# Designing a nanobody against a Hyphomonadaceae endonuclease

The target is an endonuclease from Hyphomonadaceae: MSQGLFLGPSSKSRHVTPRRIKLNSGNHTQGNRILAKYDFIACYILANRKNGTLYTGVTSDLFQRMEQHKLRKGSMFAAKYGCDRLVWFARFPEMAPALQRESTIKGWPRRWKINLIEEHNPDWNDLSAQLSEYGW

The starting nanobody, numbered sequentially along its chain: QVQLQESGGGLVQAGGSLRLSCAASGTNGPFNIMGWYRQAPGKERELVAGIDSSGSADYADSVKSRFTISRDNAKNTVYLQMNSLKPEDTAVYYCAAVSFTGGISEYWGQGTQVTVSS

Predicted starting complex, target first:
């Protein structure tokens, strides 16, 4: 579980501005995958290569979303720059905190995004092959 | 538990200076990033400045050259020197600290008001 714990006991005000941003994530499905007991809600970062172009996204089902990205159908930006390598992700129990995390990371300088990726993925490996370990 | 305490806010005339401080307590953690956000009435919270553990700083374009962020690792404290203040810098300024351990953990201060009068 890459990020099952969103722990951050803060002082008297853990100020997370509650901004609900409508997400175009209509690919949340529980069809024949009923044996997977819950969605794979995640905030994630894609790259086209090590130290390359970065794309930050959020989804209710990272398994399905990565399939779309590998087929160049995940987003116009990611498809245009060939961003289909999953270099970082964090899983959430609900969409609201995942959306907030995406918004925060999108506002970060590039250096901070690189530091985040390299904390646990210094070689920028494609983590998409490992996703099945979190779905069961 | 981690607590961030801001100080140094207040009322200042345009062209003046203020120095904000934010001290972290409650746990020893090297934070990967410490920084300042601000929120003016009716606007979204925006990143003002941040500094990573190596001492590299980043600034919003609107404050570049006027604001300087620095970090005292021994005191686990971050500072924001704000020079040549303008009325549009009026906002509540929030200290933030980010740790990448176990994903991302974010910690926020309560905010300190900065008011720049013309």
């Amino acid at each position: 579980m890459s990020q099952g714990l969103f722990l951050g006991p803060s002082s008297k005000s853990r100020h997370v501005t509650p901004r609900r941003i409508k997400l175009n994530s209509g690919n949340h499905t529980q069809g024949n995958r009923i044996l997977a007991k819950y969605d794979f809600i995640a905030c994630y970062i894609l790259a086209n290569r090590k130290n390359g172009t970065l794309y930050t996204g959020v989804t209710s089902d990272l398994f399905q979303r990565m399939e779309q990205h590998k087929l160049r159908k995940g987003s116009m930006f990611a498809a245009k720059y060939g961003c289909d390598r999953l270099v970082w992700f964090a899983r959430f129990p609900e969409m609201a905190p995942a959306l907030q995390r995406e918004s925060t990371i999108k506002g970060w300088p590039r250096r901070w995004k690189i530091n985040l990726i390299e904390e646990h993925n210094p070689d920028w490996n494609d983590l998409s092959a490992q996703l099945s370990e979190y779905g069961w | 538990q981690v607590q961030l305490q801001e100080s140094g806010g207040g009322l200042v005339q345009a062209g003046g200076s203020l120095r904000l401080s934010c001290a972290a307590s409650g746990t020893n953690g090297p934070f990967n990033i410490m920084g300042w956000y601000r929120q003016a009435p009716g606007k979204e919270r925006e990143l003002v400045a941040g500094i990573d553990s190596s001492g590299s700083a980043d600034y919003a374009d609107s404050v570049k050259s006027r604001f300087t962020i620095s970090r005292d690792n021994a005191k686990n404290t971050v500072y924001l020197q704000m020079n040549s203040l303008k009325p549009e810098d009026t906002a509540v300024y929030y200290c933030a600290a980010v740790s990448f351990t176990g994903g991302i953990s974010e910690y926020w201060g309560q905010g300190t008001q900065v008011t720049v009068s013309s």

All structures and binding outcomes here are computed predictions, untested by experiment.

## 1. Ala57Leu and Phe100Tyr

True or false: relative to the starting design, our first baseline, Ala57Leu with Phe100Tyr would favor binding? False; predicted binding weakens, and the baseline stays.

In CDR3, Phe100 rests against the target's Trp108, Asn115, Leu116 and Glu119, whereas Tyr100 keeps only Leu116 and Glu119. The binder shifts, and its Asn32 loses a hydrogen bond to target Glu119. New hydrogen bonds, a backbone one from CDR2's Leu57 to target Arg111 and another from framework Tyr37 to target Trp108, do not compensate. The added hydroxyl may suit this largely nonpolar patch poorly, though neither substitution is tested alone.

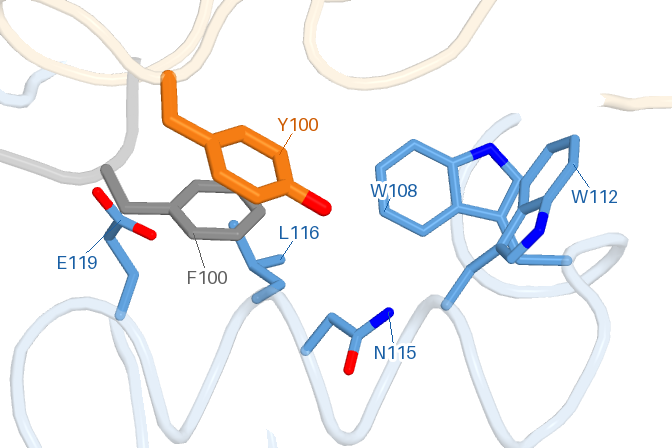
Phe100Tyr beside target Trp108, Asn115, Leu116 and Glu119, with the old side chain gray, the new one orange and target residues blue. Throughout, dashed lines are the polar contacts of just the one model drawn; the text counts only contacts that most of the models share.

## 2. Phe100Asp and Glu106Arg

Do Phe100Asp and Glu106Arg, both in CDR3, damage binding? They do; predicted binding suffers badly.

No reliable pose emerges, but charge offers a likely explanation. Aspartate would replace a ring beside the target's acidic Glu119, while arginine would turn a salt bridge with target Arg101 into repulsion. Both substitutions are dropped.

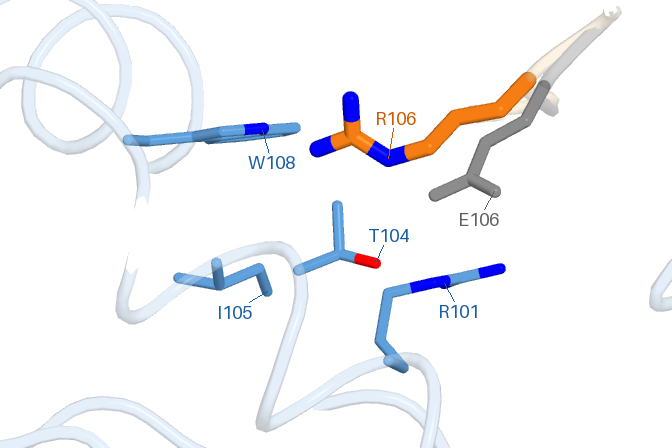
Glu106Arg laid onto the earlier pose, near target Arg101 and Thr104.

## 3. Phe100Trp and Ser105Ile

Does Phe100Trp with Ser105Ile cost us anything? Yes, a great deal of predicted binding is lost, so neither is kept.

This candidate cannot be placed with confidence. Tryptophan is aromatic but may be too bulky for the space Phe100 fills. Ser105, also in CDR3, has no stable target contact to lose, yet isoleucine could alter the loop's shape.

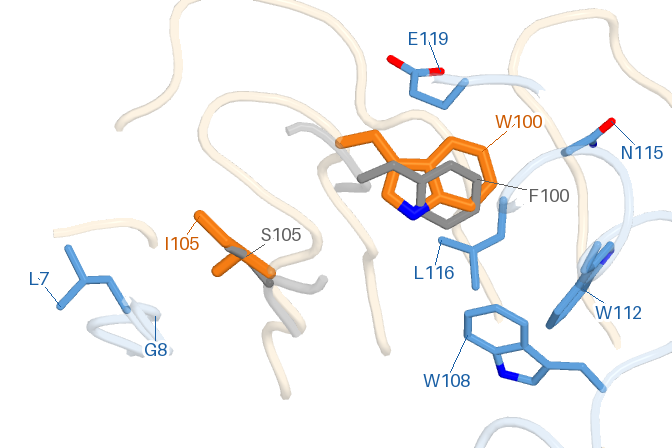
Phe100Trp and Ser105Ile laid onto the earlier pose, with target Leu7, Trp108 and Leu116.

## 4. Asn32Asp and Phe100Met

Is a colleague right to think that Asn32Asp with Phe100Met binds more poorly than the baseline? Yes, far more poorly in the prediction, and the pair is discarded.

Asn32 in CDR1 hydrogen-bonds to target Glu119, which aspartate would probably repel. Methionine keeps position 100 hydrophobic but lacks a flat ring. Without a trustworthy pose, either explanation is conjecture.

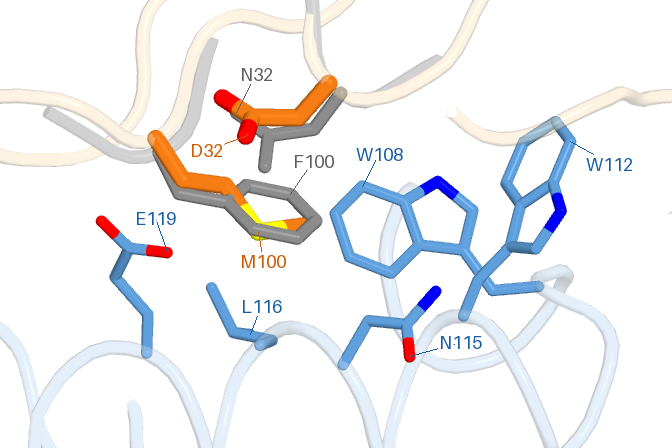
Asn32Asp and Phe100Met with target Trp108, Asn115 and Glu119.

## 5. Asp52Tyr and Ser56Asn

What's the verdict on Asp52Tyr with Ser56Asn, both in CDR2? Unfavorable, with much weaker predicted binding, so the baseline stands.

Asp52 only grazes target Arg111 and Asn115, while Ser56 lies against that arginine. The candidate's placement is uncertain, but exchanging a small acid for a large ring might crowd the site and remove a useful attraction.

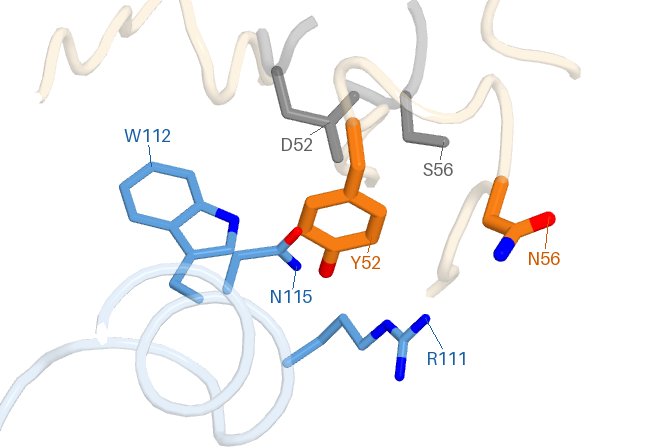
Asp52Tyr and Ser56Asn with target Arg111, Trp112 and Asn115.

## 6. Phe100Ile and Glu106Asp

If the variant with Phe100Ile and Glu106Asp were made, would it lose grip? Yes, its grip is expected to loosen greatly, and we leave it behind.

No convincing complex appears. Branched isoleucine may not cover the surface that phenylalanine does, and the shorter acid might reach target Arg101 less easily. This candidate cannot separate those possibilities.

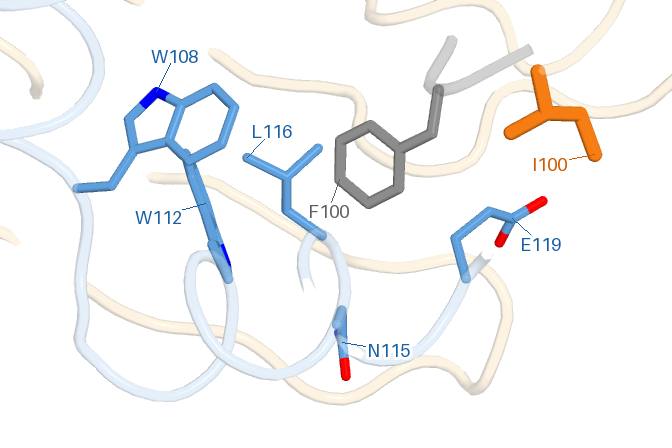
Phe100Ile laid onto the earlier pose, beside target Trp108, Leu116 and Glu119.

## 7. Gly102Asn

True or false: Gly102Asn in CDR3 would favor binding? True; predicted binding improves, and this becomes the baseline.

Gly102 brushes target Ser2 and Gln3, and Asn102 makes no lasting contact, so direct contacts do not explain the gain. The pose shifts, giving binder Thr101 a backbone hydrogen bond to target His120. Meanwhile, binder Val98 leaves target Trp108, and binder Ile104 loses its backbone hydrogen bond to target Arg101. Replacing flexible glycine may encourage a better loop shape.

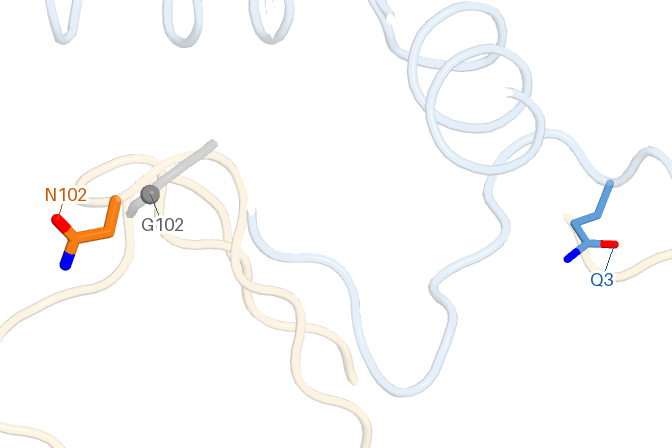
Gly102Asn with target Gln3.

## 8. Asn32Lys

How would you assess Asn32Lys in CDR1: does it damage binding? It does; computed binding suffers severely, and Asn32 stays.

Lysine replaces the hydrogen bond to target Glu119 with a salt bridge and leans on target Asn115. Elsewhere, however, binder Asp58 loses its hydrogen bond to target Trp112. The longer side chain may disturb the wider fit, though these contacts hardly explain so large a loss.

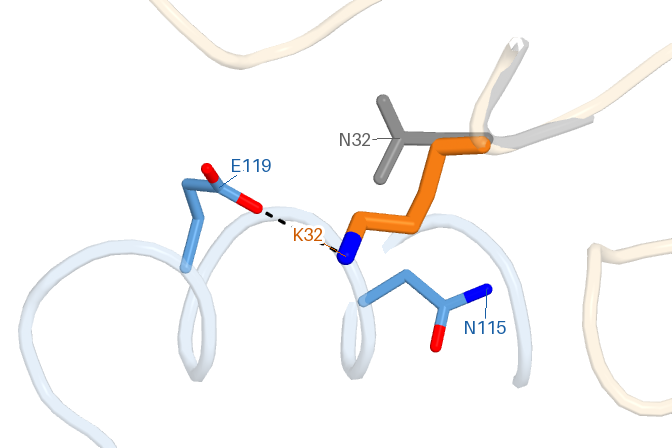
Asn32Lys with target Asn115 and Glu119.

## 9. Gly50Leu and Ile104Leu

Do Gly50Leu and Ile104Leu cost us anything? Yes, predicted binding falls steeply, and the pair is rejected.

Gly50 in CDR2 just reaches target Trp112, so a side chain there may have no room. Ile104 in CDR3 nestles among target Trp88, Arg101, Ile105, Trp108 and Leu116, where different branching could also matter. The candidate yields no dependable pose to settle the question.

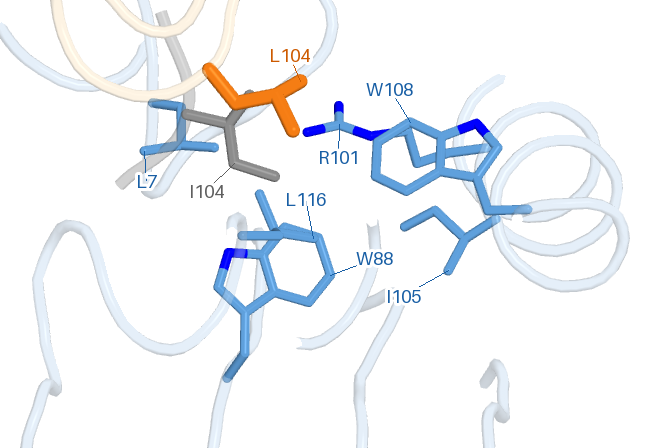
Ile104Leu with target Trp88, Arg101, Ile105, Trp108 and Leu116.

## 10. Val98Ile and Ile104Leu

Is it true, as a colleague suspects, that Val98Ile with Ile104Leu binds more poorly? No, it is predicted to bind more strongly, and both CDR3 substitutions join the baseline.

Ile98, one carbon larger than valine, restores contact with target Trp108. Leu104 gives up target Trp88 but keeps the other packing partners and regains the backbone hydrogen bond to target Arg101. Binder Ser56 eases away from target Arg111. Neither substitution earns sole credit, but leucine's acceptability here points to Gly50Leu as the previous candidate's problem.

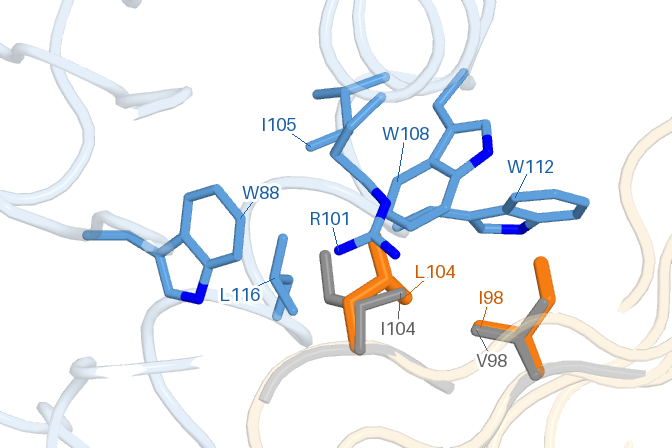
Val98Ile and Ile104Leu near target Arg101, Ile105 and Trp108, with the old binder laid onto the new pose.

## 11. Phe100Ser and Glu106Tyr

What's the verdict on Phe100Ser with Glu106Tyr? Strongly unfavorable for predicted binding, so neither carries forward.

Small, polar serine probably cannot replace the ring's packing against target Trp108 and Leu116. Binder Glu106 now only skims target Arg101 and Thr104, but tyrosine would remove its complementary charge and add bulk. The binding pose is unresolved.

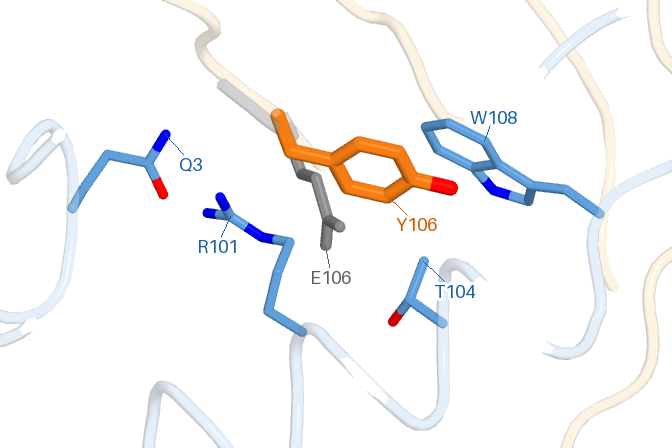
Glu106Tyr laid onto the earlier pose, near target Arg101 and Thr104.

## 12. Phe100Leu and Gly103Ile

Would a variant carrying Phe100Leu and Gly103Ile lose grip? Yes, its modelled grip loosens sharply, and the baseline remains.

Leucine preserves hydrophobicity but not the broad aromatic face. Gly103 in CDR3 lightly touches target Leu116 and His120, where isoleucine could clash or strain the loop. With no credible pose, we cannot tell which matters more.

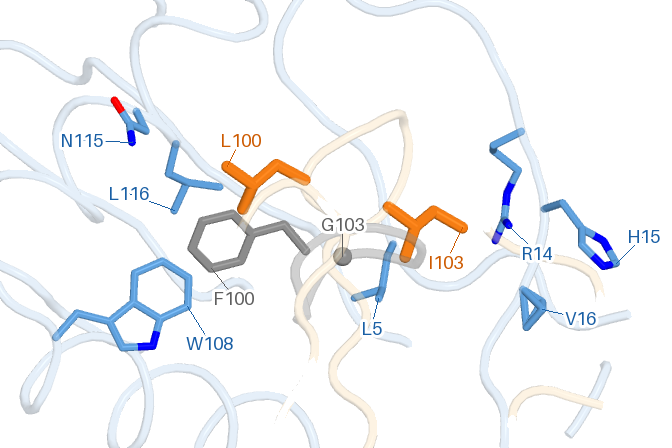
Phe100Leu and Gly103Ile with target Arg14, His15, Trp108 and Leu116.

## 13. Gly50Ala and Ser105His

True or false: Gly50Ala with Ser105His would favor binding? False; predicted binding is far weaker, and both are set aside.

Binder Ser105 now hydrogen-bonds to target Gln3, a link that bulkier histidine may break. At position 50, even a methyl group might crowd target Trp112. Again, the complex is too uncertain to inspect.

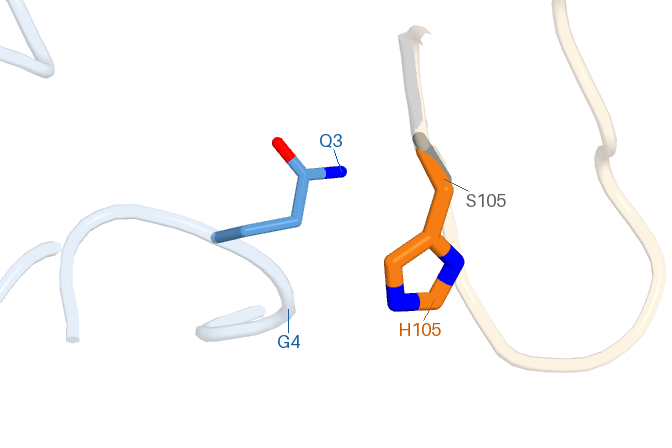
Ser105His laid onto the earlier pose, beside target Gln3 and Gly4.

## 14. Ser56Arg and Ile98Met

In your assessment, do Ser56Arg and Ile98Met damage binding? They don't; predicted binding improves, and the pair enters the baseline.

Arg56 in CDR2 lies against target Arg111 despite their like charges. Arginines can stack, and the binder's nearby Asp52 and Asp58 may offset the repulsion. Flexible Met98 maintains contact with target Trp108. As the pose shifts, binder Tyr37 hydrogen-bonds to that tryptophan and binder Glu106 settles against target Thr104. Either substitution, or both, could drive the gain.

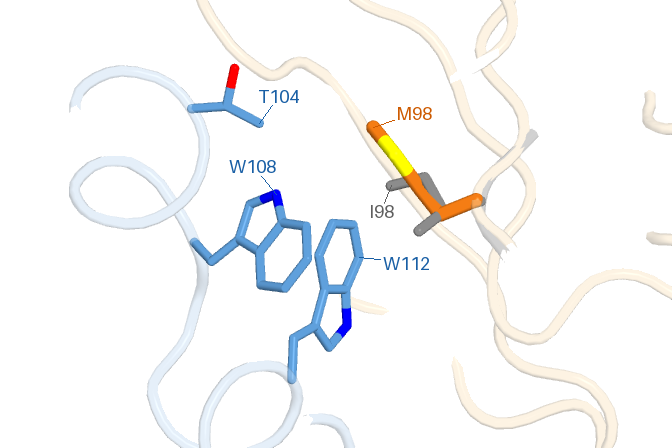
Ile98Met with target Thr104, Trp108 and Trp112.

## 15. Glu106Asp

Does Glu106Asp alone cost us anything? No appreciable cost; predicted binding holds, but without a gain the baseline keeps Glu106.

Aspartate preserves the salt bridge to target Arg101. Packing against target Thr104 disappears, while a shifted pose gives binder Leu104 a backbone hydrogen bond to target Ser13. Charge seems to matter more than length, which implicates Phe100Ile in candidate 6, although that baseline differs.

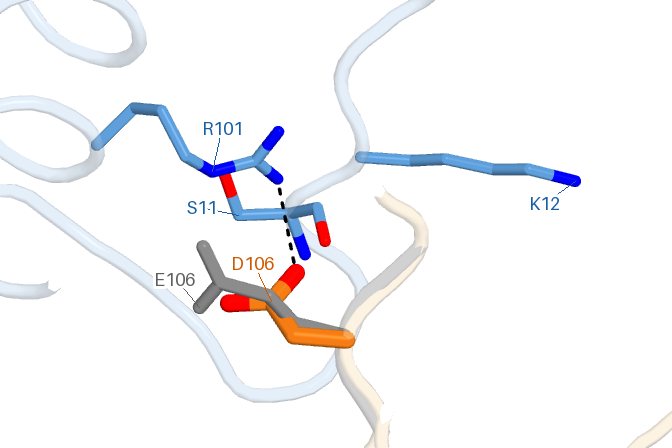
Glu106Asp near target Lys12 and Arg101, with the old binder laid onto the new pose.

## 16. Ile33Val and Leu104Glu

A colleague expects Ile33Val with Leu104Glu to bind more poorly; would you agree? Yes, predicted binding is far weaker, and neither is adopted.

Val33 in CDR1 still meets target Trp112. In the shifted pose, however, Glu104 finds no stable partner, losing leucine's contacts with target Arg101, Ile105 and Trp108. The likely cause is the cost of burying a charge against a mostly hydrophobic surface, even with an arginine nearby.

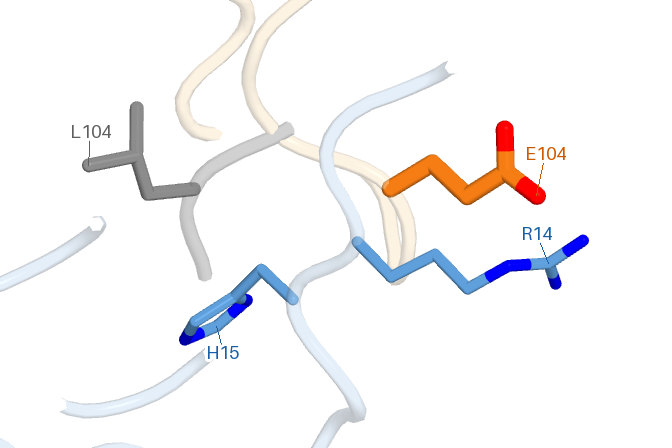
Leu104Glu with target Arg14 and His15, with the old binder laid onto the new pose.

## What this target wants

The best design is candidate 14, carrying Ser56Arg, Val98Met, Gly102Asn and Ile104Leu. Its interface is confidently modelled, and its predicted binding is far better than the start's.

Its sequence: QVQLQESGGGLVQAGGSLRLSCAASGTNGPFNIMGWYRQAPGKERELVAGIDSSGRADYADSVKSRFTISRDNAKNTVYLQMNSLKPEDTAVYYCAAMSFTNGLSEYWGQGTQVTVSS

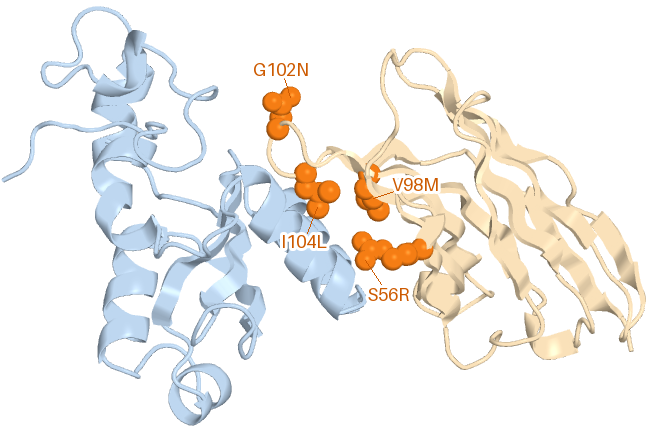
The final complex, with the target pale blue, the binder pale orange and side chains that differ from the start as orange spheres.

The predictions favor hydrophobic coverage of the target's Trp108 and Trp112. The binder's Met98, Phe100 and Leu104 surround the first, while Ile33 and framework Leu47 cover the second. Phenylalanine appears the safest choice at 100: every replacement fares worse, though each comes with another substitution.

Around this core, the predictions favor acids facing the target's arginines: Asp52 and Asp58 for Arg111, and glutamate or aspartate at 106 for Arg101. Hydrogen bonds join binder Tyr37, Asp58 and Thr101 to target Trp108, Trp112 and His120, respectively. On the binder, asparagine is preferred over glycine at 102, and arginine is accommodated at 56.

The clearest thing to avoid is lysine at binder position 32. Paired substitutions also argue, less directly, against a charge at 104, losing the acids at 52 or 106, and enlarging Gly50, Gly103 or Ser105.